Biochemist: What is the starting design, and how does it sit? The target is a phage tail protein from Gilliamella, possibly just one domain of it, and the binder is a 124-residue nanobody.

Target sequence: MNQTYYTVLTQKGVALLDNAISLGIPLKITQMAVGDGNGNITKPDATQTKLVNEVRRAAIDTLFVDNENPCQIIAEQVIPETDGGWFIHEIGLFDDENNLIAVGNYPATYKPNCLEDSSRTQVIRM

Starting nanobody: QVQLVESGGGLVQTGDSLRLSCAASGRTRSINAMGWFRQAPGKERELVAAISLFGGSTYYADFAKGRFTISRDNAKNMLYLRMSSLKPEDTAVYYCAASIYIGVLLPEEDYQYWGQGTQVTVSS

Structural biologist: Every structure and binding outcome here is a prediction, not a measurement. Numbering is sequential along each chain, with no antibody scheme.

The nanobody's CDR3 lies along a target helix and the following loop. Its I102 packs against target A20 and L27, Y101 against K28, and L105 and L106 against P26. Its backbone hydrogen-bonds to target G24 and L27, and its D110 forms a salt bridge with K28. In CDR2, F54 nestles among target L17, I21, V65 and P70, while S57 bonds to the backbone of I21. In CDR1, R29 rests on target F64.

Biochemist: Does I102V reduce the binder's affinity for the target?

Structural biologist: Yes, it is predicted to reduce it. This CDR3 isoleucine touches target A20 and L27, and with valine no reliable binding mode emerges. Valine is one carbon shorter, so it may fill that hydrophobic space less well. The starting design remains the current lead.

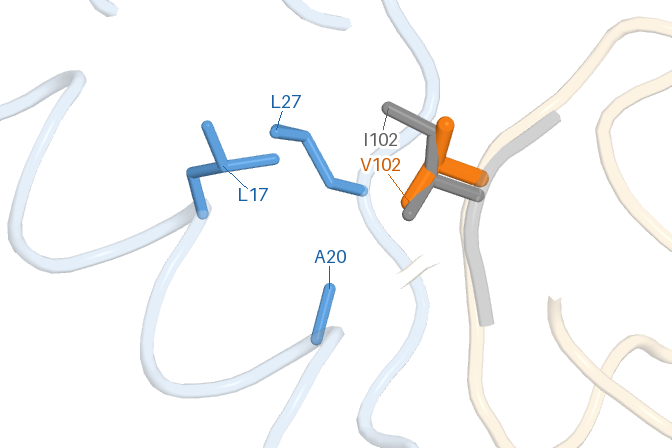
I102V laid onto the earlier pose, with the old side chain gray, the new one orange, and target L17, A20 and L27 blue. Throughout, dashed lines are the polar contacts of just the one model drawn; the text counts only contacts that most of the models share.

Biochemist: How would S30Q change engagement with the target?

Structural biologist: Modelled engagement is about the same. In CDR1, serine grazes target L63 and F64, and glutamine only grazes D61, T62 and L63. Binder I102 also loses its packing against target L27. The longer polar side chain finds no firm partner, and the edit is left behind.

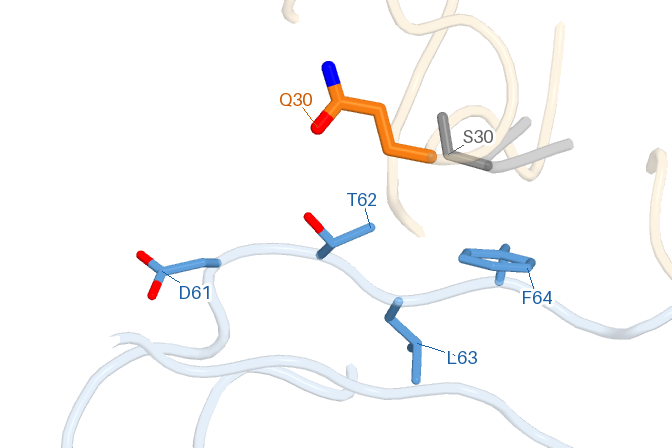
S30Q beside target D61, T62, L63 and F64.

Biochemist: Suppose G55R is introduced. What happens to binding?

Structural biologist: Predicted binding increases. The CDR2 glycine hardly reaches target I21, whereas arginine packs against it, plausibly using its hydrocarbon stem. Binder Y59, V104 and L105 also gain contact with target L23. The added helix coverage seems to outweigh losing the backbone bonds to target G24 and the packing of binder I102 on L27. This variant becomes the current lead.

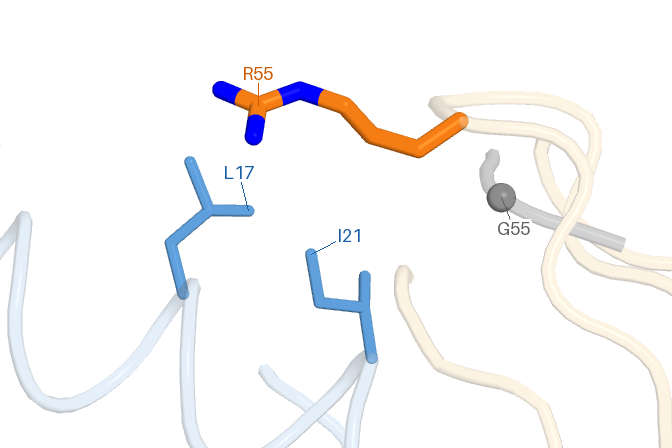
G55R beside target L17 and I21.

Biochemist: Does Y101L lower affinity?

Structural biologist: Yes, predicted affinity falls sharply. The CDR3 tyrosine lies against target K28, and the leucine variant has no dependable placement. A flat ring may support lysine's long side chain better than a branched group does. Tyrosine stays.

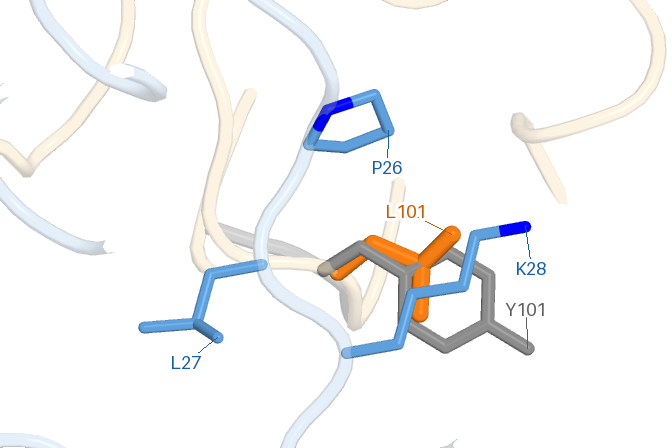
Y101L laid onto the earlier pose, near target P26, L27 and K28.

Biochemist: What would R29F do to engagement?

Structural biologist: It greatly weakens computed engagement. The CDR1 arginine packs against target F64, but with phenylalanine the complex cannot be placed with confidence. Pairing two aromatic rings sounds reasonable, yet arginine's reach or charge may matter more here. We keep arginine.

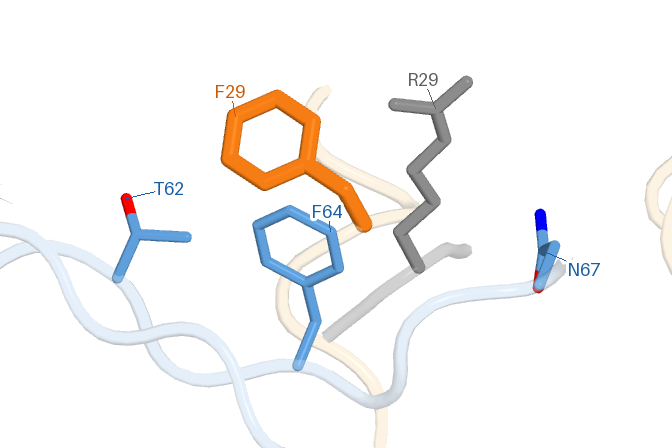
R29F near target T62, F64 and N67.

Biochemist: Say we introduce S52R. What happens to binding?

Structural biologist: Expected binding drops steeply. This CDR2 serine only brushes target I21, and arginine yields no convincing complex. A light contact need not mean spare room, and a large charged group may crowd the helix or the binder's own loops. The edit is dropped.

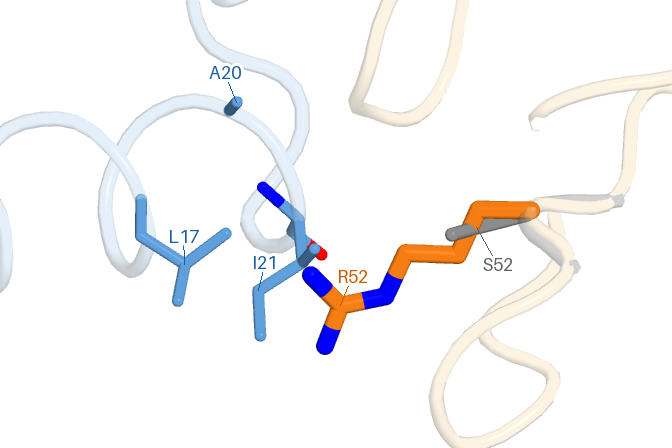
S52R laid onto the earlier pose, near target L17, A20 and I21.

Biochemist: Does L106R reduce affinity?

Structural biologist: No, it raises predicted affinity. The CDR3 leucine packs against target P26. Arginine instead lies on L23 and hydrogen-bonds to the backbone of S22 and L23, at the helix end, where free carbonyls generally welcome a positive donor.

Elsewhere, binder R29 gains a salt bridge to target E76, L53 meets V65, and R55 makes a backbone bond with P70. Binder R27, Y59 and I102 lose contacts with target T62, L23 and L17, respectively. With so much rearranged, the gain may not come from arginine's own bonds. The current lead is now G55R/L106R.

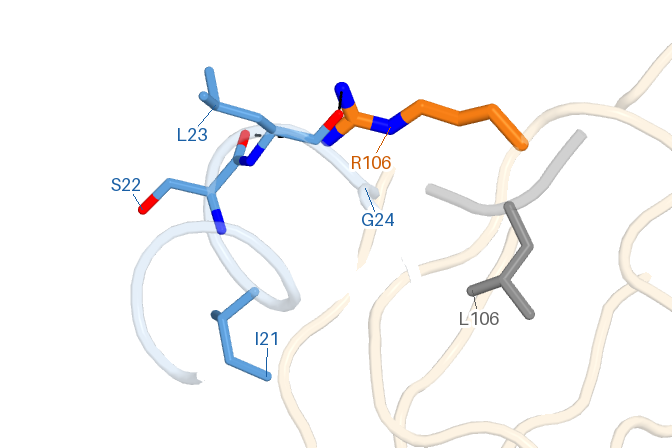
L106R, with the old binder laid onto the new pose, near target I21, S22, L23 and G24.

Biochemist: How would D110N alter engagement?

Structural biologist: Modelled engagement is much weaker. Both side chains pack against target P26 from CDR3, so the contacts don't explain it. The negative charge might help hold the loop's shape or complement target K28, although the current lead lacks the original salt bridge. Aspartate stays.

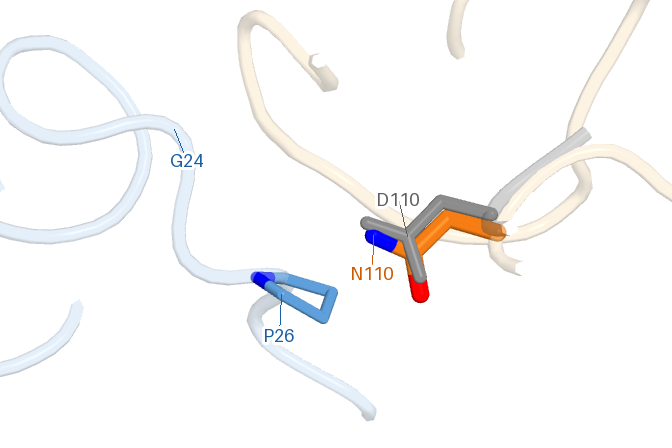
D110N beside target G24 and P26.

Biochemist: If L105T goes in, what happens to binding?

Structural biologist: Predicted binding roughly stays put. Threonine packs against target P26 as leucine does, suggesting that this CDR3 position can manage with less bulk. Binder R106 gains packing and a backbone bond with target G24, D110 regains its salt bridge to K28, and R29 no longer sits near the like-charged target R125. These bring no clear net benefit, so the current lead stands.

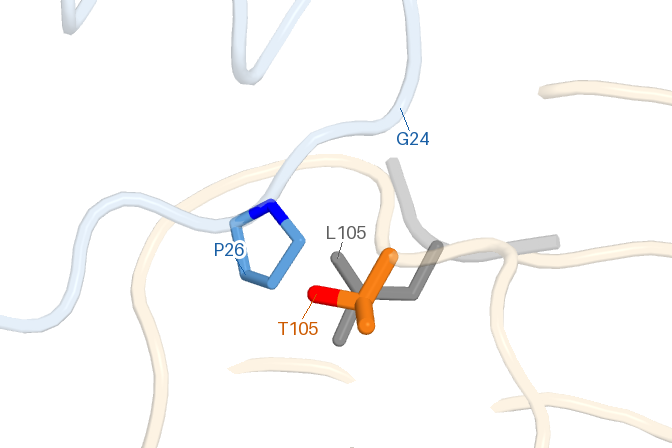
L105T beside target G24 and P26.

Biochemist: Does F54W cost any affinity?

Structural biologist: No, computed affinity stays much as it is. In the current lead, this CDR2 phenylalanine contacts target L17, C71 and I73. Tryptophan keeps those and adds I21 and Q72. The largely hydrophobic patch apparently accepts either ring without rewarding the larger one. We stay with phenylalanine.

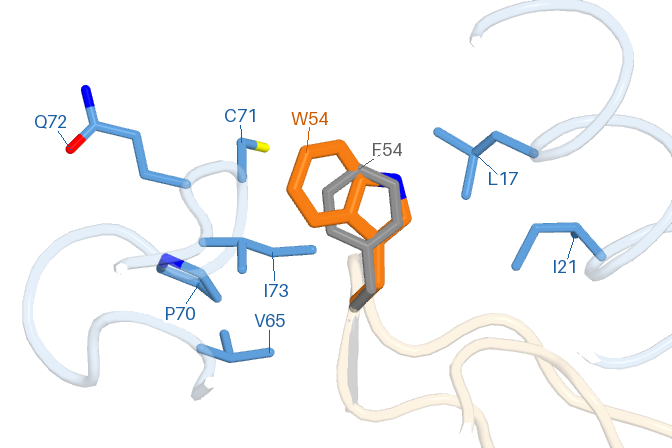
F54W among target L17, I21, V65, P70, C71, Q72 and I73.

Biochemist: How would R106T affect engagement?

Structural biologist: Predicted engagement is essentially unchanged. Arginine's contacts with target S22 and L23 disappear, threonine finds no stable partner, and the binder shifts. Binder F54, R55 and Y101 gain packing on target V65, I21 and T30, respectively. Binder L53 leaves target V65, and R29 moves away from both E76 and R125.

So arginine's bonds look dispensable, either because the shift compensates or because replacing leucine with something polar is what helps. The current lead keeps R106.

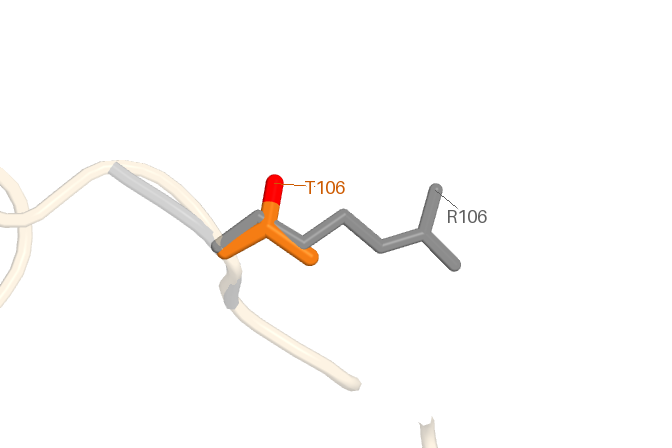
R106T, with the old binder laid onto the new pose and no target residue close enough to draw.

Biochemist: Suppose we make G103E. What happens to binding?

Structural biologist: It decreases markedly in the prediction. This CDR3 glycine skims target A20 and I21, and the glutamate variant has no trustworthy fit. Glutamate may force bulk and charge against a nonpolar helix face, so glycine stays.

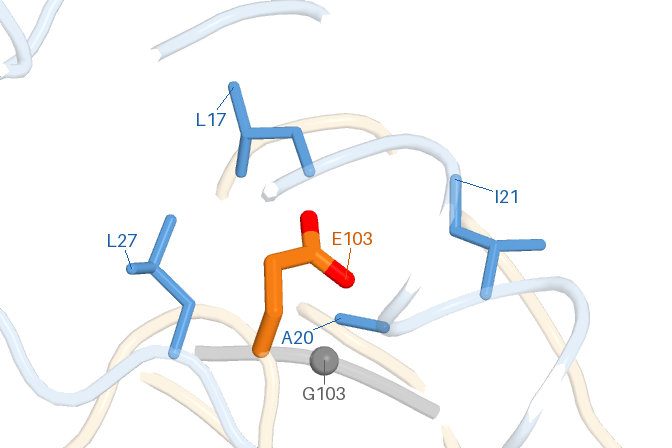
G103E near target L17, A20, I21 and L27.

Biochemist: Does G103W reduce affinity?

Structural biologist: Yes, predicted affinity is far lower, again without a credible complex to replace glycine's light contact with target A20 and I21. Since an uncharged ring also fares badly, charge alone is an unlikely explanation. The position probably lacks room or needs glycine's backbone flexibility. The current lead is unchanged.

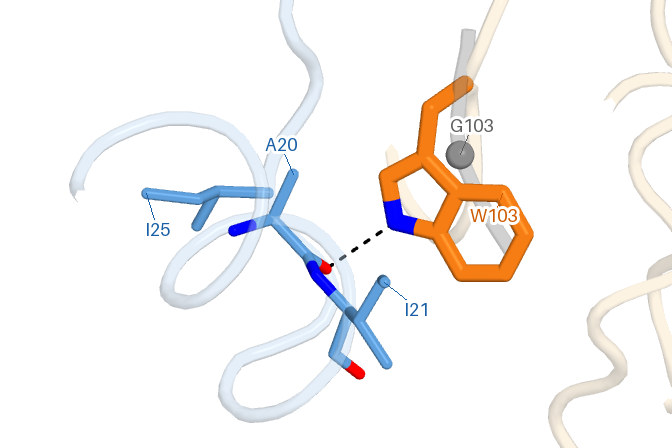
G103W near target A20, I21 and I25.

Biochemist: How would Y101K change engagement?

Structural biologist: It severely weakens modelled engagement. Tyrosine now packs against both target P26 and K28, while lysine leaves the binder's placement uncertain. Repulsion from K28 could contribute, but neutral leucine fares badly too, so losing the ring is the likelier shared cause. Tyrosine is retained.

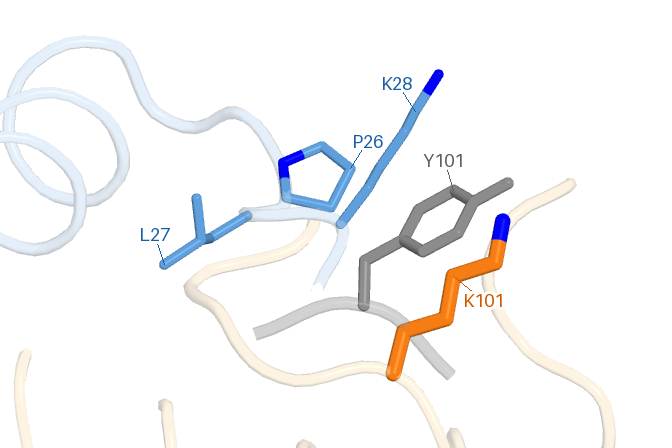
Y101K near target P26, L27 and K28.

Biochemist: And if N32L is introduced, what happens to binding?

Structural biologist: Expected binding increases. The CDR1 asparagine merely brushes target L63, F64 and V65, whereas leucine packs against L63 and F64. A nonpolar side chain probably suits this hydrophobic strand better than an amide. Binder I102 also regains target L27, and R29 no longer sits close to R125, though binder L53 loses V65. This variant becomes the current lead.

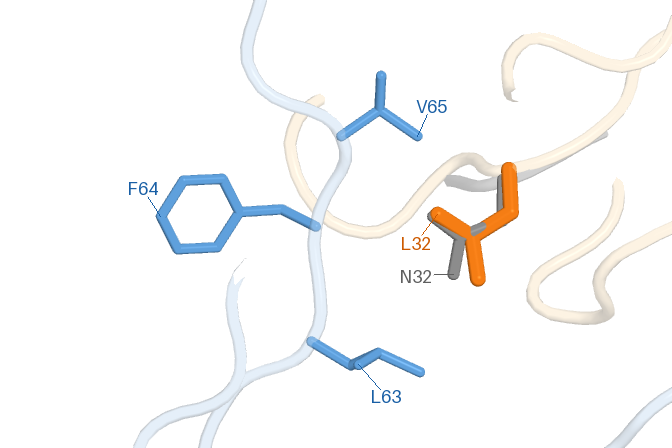
N32L beside target L63, F64 and V65.

Biochemist: Which design is best overall?

Structural biologist: The one carrying N32L/G55R/L106R. It is predicted to bind far better than the starting design, with moderate confidence in the modelled interface.

Final nanobody: QVQLVESGGGLVQTGDSLRLSCAASGRTRSILAMGWFRQAPGKERELVAAISLFRGSTYYADFAKGRFTISRDNAKNMLYLRMSSLKPEDTAVYYCAASIYIGVLRPEEDYQYWGQGTQVTVSS

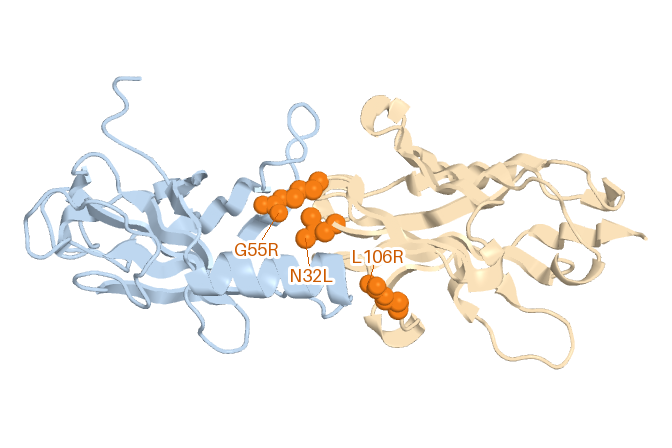
The whole final complex, with the target pale blue, the binder pale orange, and side chains that differ from the start as orange spheres.

Biochemist: What does this target want from a binder?

Structural biologist: The predictions favor close packing across its helix, the following loop and the neighboring strands. In CDR3, that means an aromatic ring at 101 against target P26 and K28, and isoleucine at 102 against L27, I29 and I73. Glycine at 103 and aspartate at 110 are worth preserving. Backbone bonds from binder I102 to target L27 and V104 to A20 complete that grip.

In CDR1, they favor arginine at 29 and hydrophobic leucine at 32, both meeting target F64. In CDR2, they favor an aromatic residue at 54 against target L17, C71 and I73. They also prefer arginine to glycine at 55, where it ends up against target P70 and C71.

There is more freedom at binder positions 30 and 105, and 106 accepts either polar arginine or threonine. The changes to avoid are bulk at 52 or 103, removing the ring at 101, shortening 102, and neutralizing 29 or 110.